# Mutating a minibinder against a Geminicoccaceae response regulator

The target is a response regulator from Geminicoccaceae, possibly just one domain of it.

Target sequence: MTVVKQASVSPASGSRPTLLLVDDDAPLRRNLTLQLEREGYGVVQAASLREAYETTAETIPDAAVIDLNLEDGHGMELIDALLDMKQDMRIVVLTGYDSIASSILATKAGAVGYLAKPPRLEEMLAILRGDTPADQPPEELPMSADRIRWEYIQRVFEQCERNVSETARRLNMHRRTLQRILSKRAPR

Starting binder: NERLFFKLLKRLLRRLRENGVSVEFTQKAIREFIRQFRELEEAGSPDLSREAERAMERIARKFIRKSQ

Predicted complex (target, then binder):
Amino acid sequence: MTVVKQASVSPASGSRPTLLLVDDDAPLRRNLTLQLEREGYGVVQAASLREAYETTAETIPDAAVIDLNLEDGHGMELIDALLDMKQDMRIVVLTGYDSIASSILATKAGAVGYLAKPPRLEEMLAILRGDTPADQPPEELPMSADRIRWEYIQRVFEQCERNVSETARRLNMHRRTLQRILSKRAPR
Amino acid sequence: NERLFFKLLKRLLRRLRENGVSVEFTQKAIREFIRQFRELEEAGSPDLSREAERAMERIARKFIRKSQ
């Protein structure tokens, strides 16, 4: 229970901070909403990219949690739009792949964090508040771009039940190129 | 229609950013584009792409002018 008090440090705004949660997985979205509301956020849900833009057109959230893969589009476009509107917005990007988050964090401003689904609440809150958890060593994050690409490809491969043809289609990659990547050891 | 919608919305937002349009006017521009695109879809426009692009351009010019 001790960590929860740190998560509610946004009272300086005079009202509950607004958080836009975008994910097309209704059970996950419901569970995350409950967790974030307990931490003091006013959560506005969107099940799609279009719904997220509709919400953004009415209000600019203080923070956002955004699934990278949405049924109607790619979540990175929404992230770019949100940062154009509020450059210091704290955004958590959700993916089914941890190593992608590390690469994106290394190349973007400190307003964007990247976590695998399902996210751990304390990691998500650390990004939203701009804090690093006291027990998290900072040196464990960096990966080469090649390693991140390799890990993402492996994750999609497992999601496709190790079907090479389906994986190549999802990655917009030639089958031959994918087979070469899959035959290699993990890069450093 | 979804791909066209997001393609044009992305171009609108880029135009507004490049011209220093405020966040408030950008939000108004998004609302207006969403409404006009929906109206074009519901009207069954024979060339949705051309009409939506024209709507996007009008909205961009409107809010760029209001910002200056």
């Amino acid at each position: 229970m001790t960590v929860v008090k740190q998560a509610s440090v946004s009272p300086a705004s005079g009202s509950r901070p607004t958080l836009l949660l975008v994910d097309d997985d209704a059970p996950l979205r419901r569970n995350l909403t409950l967790q974030l509301e307990r931490e003091g956020y006013g959560v506005v849900q969107a099940a799609s990219l279009r719904e997220a833009y509709e919400t953004t057109a009415e209000t600019i959230p203080d923070a956002a949690v955004i699934d990278l893969n949405l049924e109607d589009g790619h979540g990175m476009e929404l992230i770019d739009a949100l940062l154009d509107m509020k450059q210091d917005m704290r955004i958590v990007v959700l993916t089914g792949y941890d190593s992608i988050a590390s690469s994106i964090l290394a190349t973007k401003a400190g307003a964007v964090g990247y976590l695998a689904k399902p996210p751990r609440l304390e990691e998500m809150l650390a990004i939203l508040r701009g804090d690093t958890p006291a027990d998290q060593p900072p040196e464990e994050l960096p990966m080469s771009a090649d390693r991140i690409r390799w890990e993402y490809i492996q994750r999609v491969f497992e999601q496709c039940e190790r079907n090479v043809s389906e994986t190549a289609r999802r990655l917009n990659m030639h089958r031959r190129t994918l087979q070469r990547i899959l035959s290699k050891r993990a890069p450093r | 229609n979804e791909r066209l919608f997001f393609k044009l919305l992305k171009r609108l937002l880029r135009r507004l950013r490049e011209n220093g349009v405020s966040v408030e006017f950008t939000q108004k521009a998004i609302r207006e584009f969403i409404r006009q695109f929906r109206e074009l879809e519901e009207a069954g426009s024979p060339d949705l792409s051309r009409e939506a692009e024209r709507a996007m351009e009008r909205i961009a010019r409107k809010f760029i002018r209001k910002s200056q």

All structures and binding changes here come from computational predictions of the interface, and none is measured.

## Trial 1: L13A

Introduced into the binder, L13A gives a predicted affinity that is compromised relative to the parent (the best design so far, here the starting binder). L13 sits on the binder's first helix and only grazes the target's Y53, A81 and M85. With alanine there, the complex has no reliable predicted arrangement. Such light contacts hardly explain the loss, though this particular parent may depend on even a marginal hydrophobic touch. The mutation is dropped.

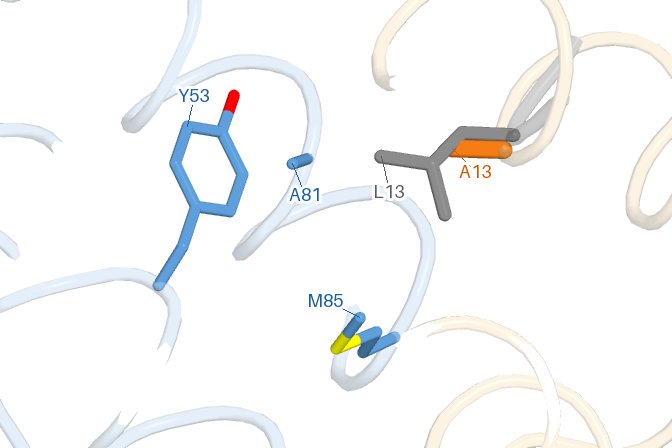
L13A laid onto the parent's pose near target Y53, A81 and M85, with the old side chain gray, the new one orange and target residues blue. The close-ups each come from a single predicted structure, whose polar contacts are dashed; the description keeps to bonds found in a majority of the models.

## Trial 2: F5L

The F5L variant's engagement with the target likely fades. In the parent, F5 on the first helix lies against the target's R50, while the leucine variant cannot be placed with confidence. An aromatic ring offers arginine a flat, electron-rich face. Leucine is hydrophobic but has no such face, which may be what is missing. F5 stays.

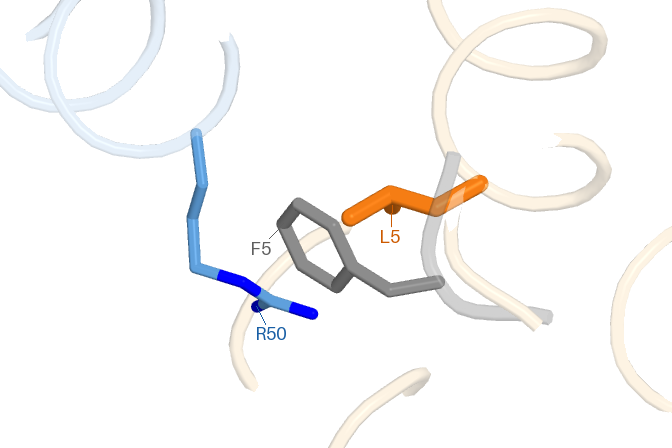
F5L beside target R50.

## Trial 3: F6V and Q27V

In silico, the F6V/Q27V variant's affinity declines relative to the parent. F6, on the first helix, nestles against the target's L49, R50, Y53 and D72. Q27, on the second, hydrogen bonds to the backbone of target T56 and touches A57 and I60.

No dependable binding geometry emerges for the variant. Valine has less reach than either residue, cannot make a side-chain hydrogen bond and is a mediocre helix former. Since the mutations arrive together, the blame can't be divided. Neither is kept.

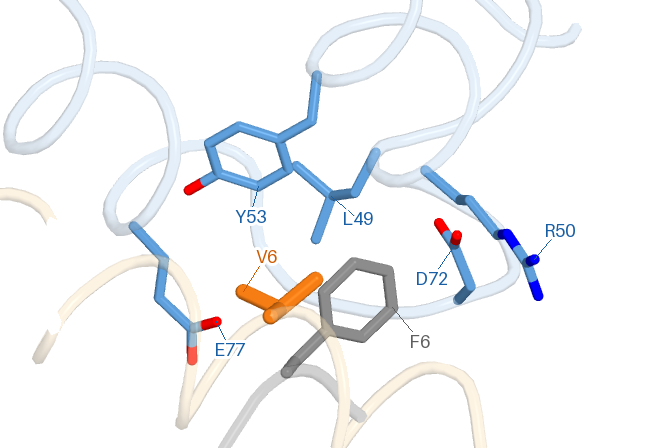
F6V with target L49, R50, Y53, D72 and E77.

## Trial 4: F6M

F6M is evaluated for its effect on binding, and the computed call is unfavorable. Again the binder's position on the target becomes uncertain, so there are no new contacts to compare. Methionine is long and flexible, but it may cover target L49 and Y53 less well than the ring does, while adding no charge to suit the nearby D72 and E77. The parent is unchanged.

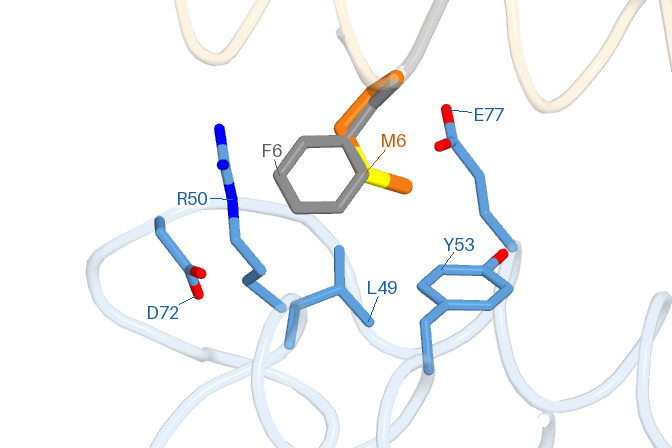
F6M laid onto the parent's pose, with target L49, R50, Y53, D72 and E77.

## Trial 5: R38I

The binder bearing R38I is predicted to engage the target less tightly than the parent does. R38 reaches from the second helix to form a salt bridge with the target's E54. Isoleucine is short and uncharged, and the variant has no well-defined placement. Losing that charge pair is the plausible cause, and R38 stays.

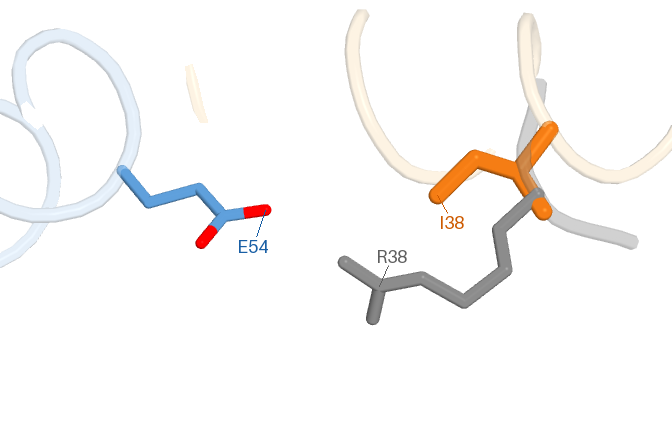
R38I next to target E54.

## Trial 6: I34L

So here's the deal with the I34L variant: it is expected to bind the target about the same. I34, on the second helix, rests against the target's E54, and leucine does likewise. These side chains have the same size and differ in branching, so the spot seems indifferent to that detail of shape. With no gain, the parent keeps I34.

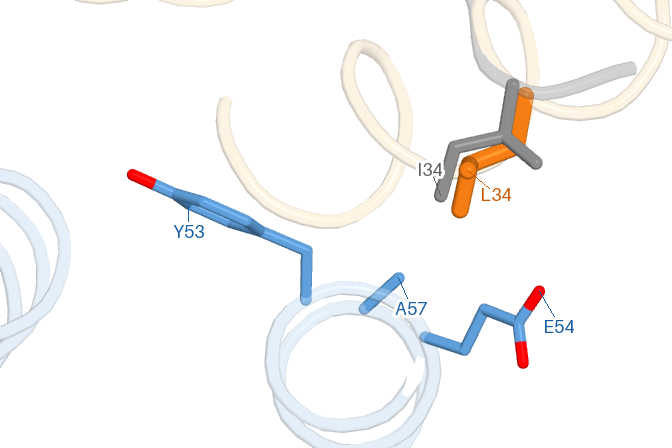
I34L with target Y53, E54 and A57.

## Trial 7: R17A

Placing R17A in the binder gives a modelled affinity that is compromised. R17, on the first helix, lies against the target's D84 and forms a salt bridge with it. Alanine has neither the reach nor the charge, and the docking becomes unreliable. This suggests that arginine helps hold this end of the helix in place, and it is retained.

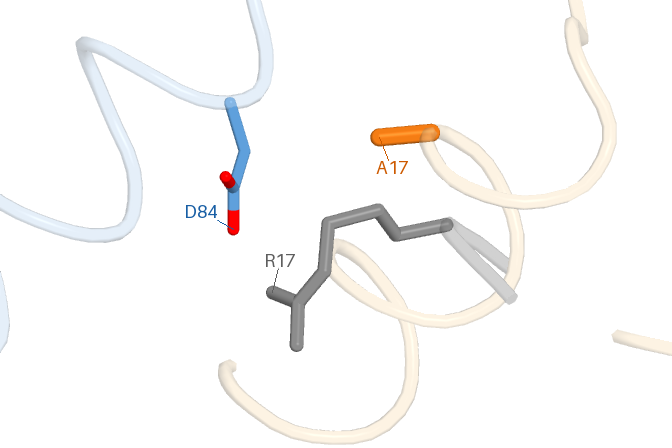
R17A beside target D84.

## Trial 8: I30F

With I30F, the binder's engagement with the target likely weakens. I30, on the second helix, fits against the target's A57 and M85. The phenylalanine variant yields no trustworthy structure of the complex. A larger, rigid ring may crowd a space that suits isoleucine, though that can't be confirmed without a reliable model. I30 stays.

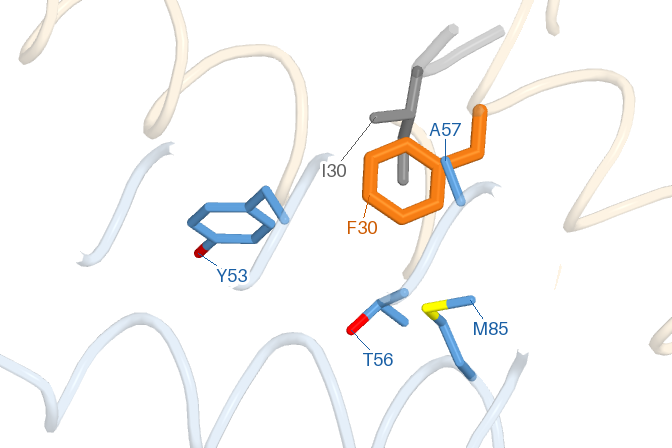
I30F among target Y53, T56, A57 and M85.

## Trial 9: F6R

In silico, the F6R variant's affinity improves greatly over the parent. Like phenylalanine, R6 presses against the target's L49 and Y53, though it no longer touches R50. It also lies against E77, forms a salt bridge with it and hydrogen bonds to the backbone of D72.

This site has hydrophobic and acidic parts side by side. Arginine can plausibly serve both, with its carbon chain on the former and its charged guanidinium tip at the latter. Valine and methionine have no such tip.

Elsewhere, the binder's E2 gains contact with target R50, F5 with Y53 and L13 with M85, while Q27 loses its hydrogen bond to T56. The F6R variant becomes the parent.

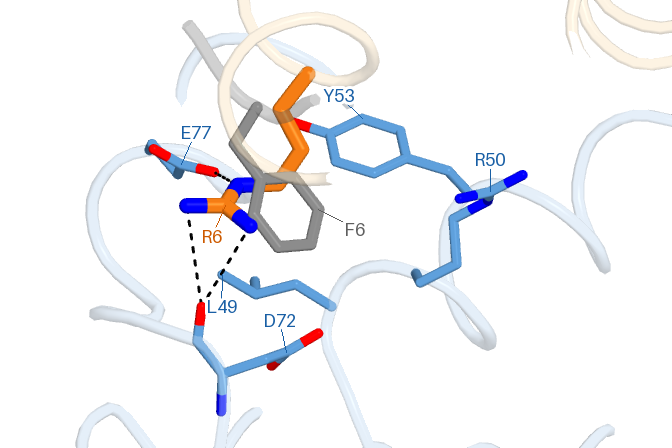
F6R with target L49, R50, Y53, D72 and E77.

## Trial 10: R6K

R6K is evaluated next, and the predicted effect on binding is strongly unfavorable. Lysine keeps the positive charge, yet the well-defined complex seen with R6 disappears. Charge alone therefore seems insufficient. Arginine's longer reach and broad, flat tip may be needed to engage target E77 and the D72 backbone at once. R6 stays.

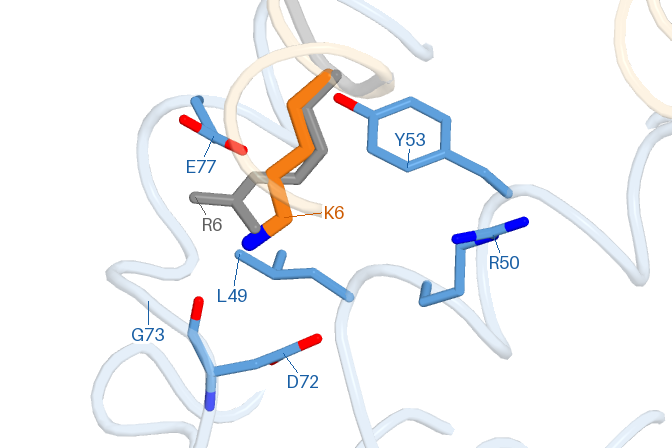
R6K laid onto the parent's pose, with target L49, R50, Y53, D72, G73 and E77.

## Trial 11: R17K

The binder bearing R17K is predicted to engage the target much less tightly than the parent does. K17 still touches the target's D84 and still forms the salt bridge, so the local contacts don't explain the drop.

The differences lie elsewhere. The binder's E2 loses contact with target R50, and F5 and R6 lose contact with Y53. On the second helix, V23 gains contact with M85, F37 meets R50, and Q27 recovers its hydrogen bond to T56. Perhaps arginine at position 17 supports a better seating of the first helix. The parent keeps R17.

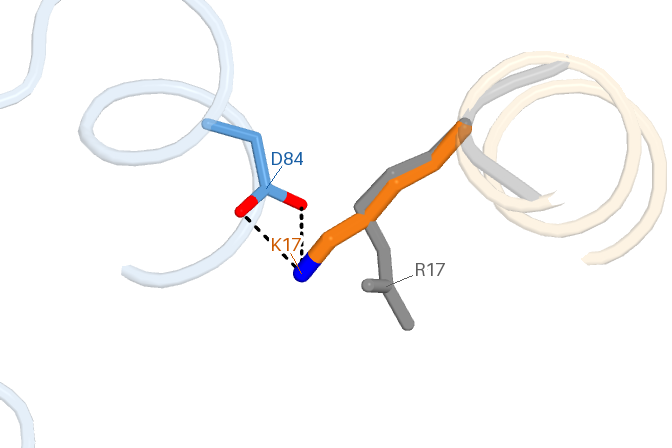
R17K at target D84, with the old binder laid onto the new pose.

## Trial 12: E41K

Here's the deal with E41K: the variant is expected to bind the target far worse. E41, on the second helix, forms a salt bridge with the target's R50. Lysine reverses the charge, and no credible arrangement of the complex is found. An attraction has probably become a repulsion, so E41 stays.

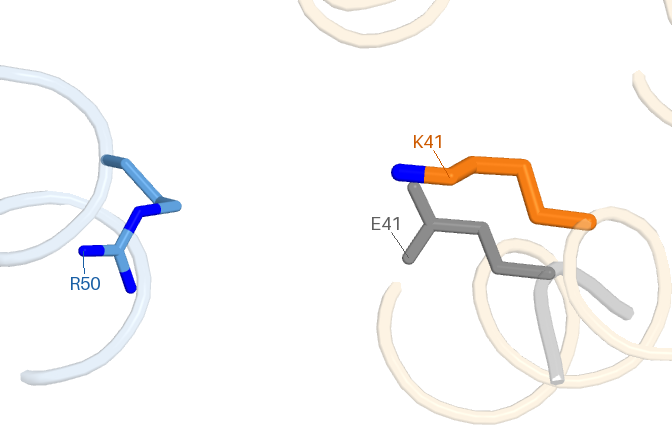
E41K next to target R50.

## Trial 13: L13A

Introduced into the parent that now carries R6, L13A gives a predicted affinity that is improved. L13 here sits against the target's A81 and M85, and A13 keeps only the M85 contact. The binder's K10 gains contact with target Y53, and T26 with I60. Meanwhile Q27 loses a hydrogen bond to the E58 backbone, and I30 comes away from A57.

This same mutation scored worse in trial 1, and the two parents differ only by F6R. Possibly, once R6 anchors the first helix, a smaller residue at position 13 lets the binder settle more comfortably. A mutation's value can depend on its background, so a rejected one can be worth retesting. L13A is carried forward.

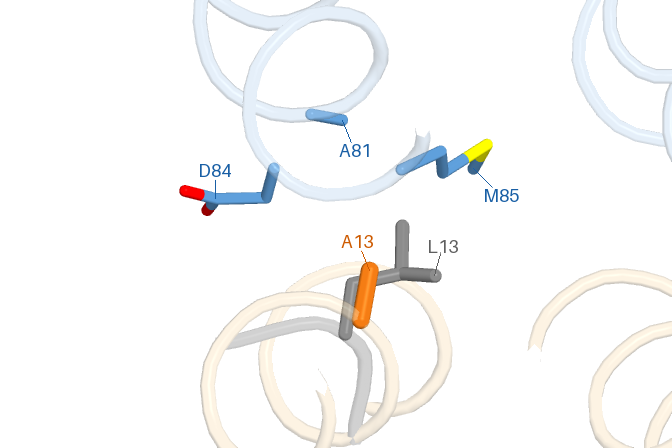
L13A with target A81, D84 and M85.

## Trial 14: L9M and R31K

The L9M/R31K variant's engagement with the target likely intensifies. On the first helix, M9 leans on the target's Y53 just as L9 does. On the second, R31 touches target A57 and hydrogen bonds to its backbone. K31 keeps the touch but trades the hydrogen bond for a salt bridge with E58. The binder's K10 also stops packing against target Y53 and E77.

The new charge pair could help, and so could flexible methionine adapting to the tyrosine ring. Neither mutation is tested alone, so the credit goes to the pair, and both enter the parent.

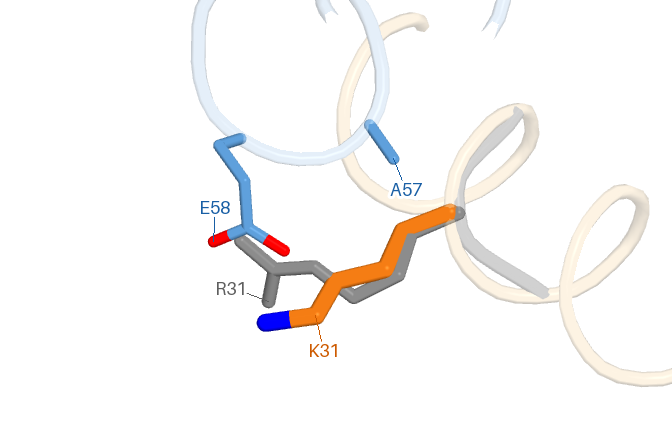
R31K with target A57 and E58.

## Trial 15: E2D

In silico, the E2D variant's affinity is on par with the parent's. E2, at the start of the first helix, touches the target's R50 and forms a salt bridge with it, and the shorter D2 does the same. D2 also sits near the like-charged target D72, and the binder's K10 loses its salt bridge with E77, at no apparent net cost. Either acid seems adequate, and E2 stays.

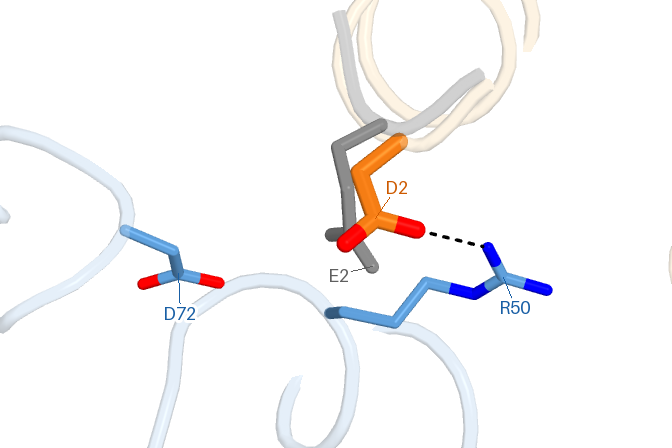
E2D with target R50 and D72.

## Trial 16: R14G

For R14G, the computed call on binding is unfavorable. R14, on the first helix, rests against the target's D84 and forms a salt bridge with it, whereas glycine only brushes that residue. The salt bridge from binder K10 to target E77 goes too, but trial 15 tolerated that loss. The likelier causes are the missing R14 side chain and glycine's tendency to loosen helices. R14 stays.

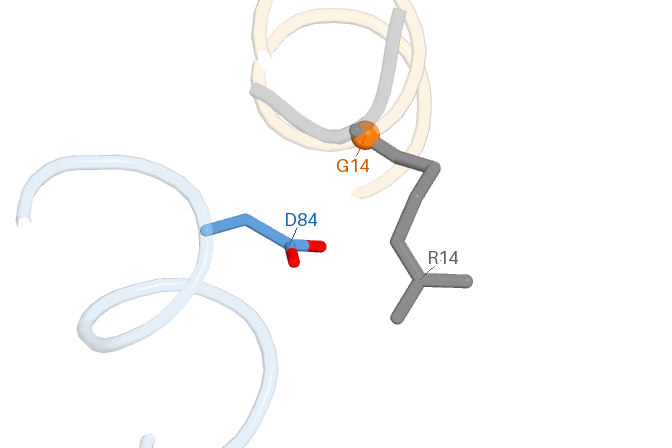
R14G beside target D84.

## The final design

The best design comes from trial 14 and carries F6R, L9M, A13 in place of L13, and R31K. It has a confidently modelled interface and is predicted to bind far better than the starting binder.

Final sequence: NERLFRKLMKRLARRLRENGVSVEFTQKAIKEFIRQFRELEEAGSPDLSREAERAMERIARKFIRKSQ

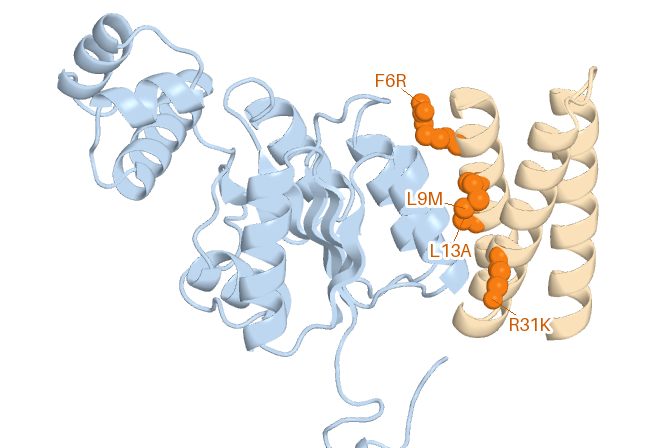
The whole final complex, with the target pale blue, the binder pale orange and the side chains that differ from the start as orange spheres.

## What this target wants from a binder

The predictions favor hydrophobic packing on the target's Y53 and M85, bordered by well-matched charges. The clearest gain comes from arginine at binder position 6, which covers target L49 and Y53 while reaching E77 and the D72 backbone. Target D84 favors arginines at positions 14 and 17, and E54 favors R38. Target R50 is best met by the aromatic F5 and the acidic E41, with either acid tolerated at position 2.

For packing, the predictions favor isoleucine at position 30, isoleucine or leucine at 34, and alanine at 13 once R6 is present. M9 against target Y53 and K31 near E58 are favored as a pair. Binder V23, T26 and Q27 meet the target around I60, though none is tested alone.

The predictions argue against stripping or reversing the charges at 14, 17, 38 and 41, removing the ring at 5, or adding one at 30. They also argue against treating lysine as a stand-in for arginine at 6 or 17, where that conservative-looking swap carries a large predicted cost.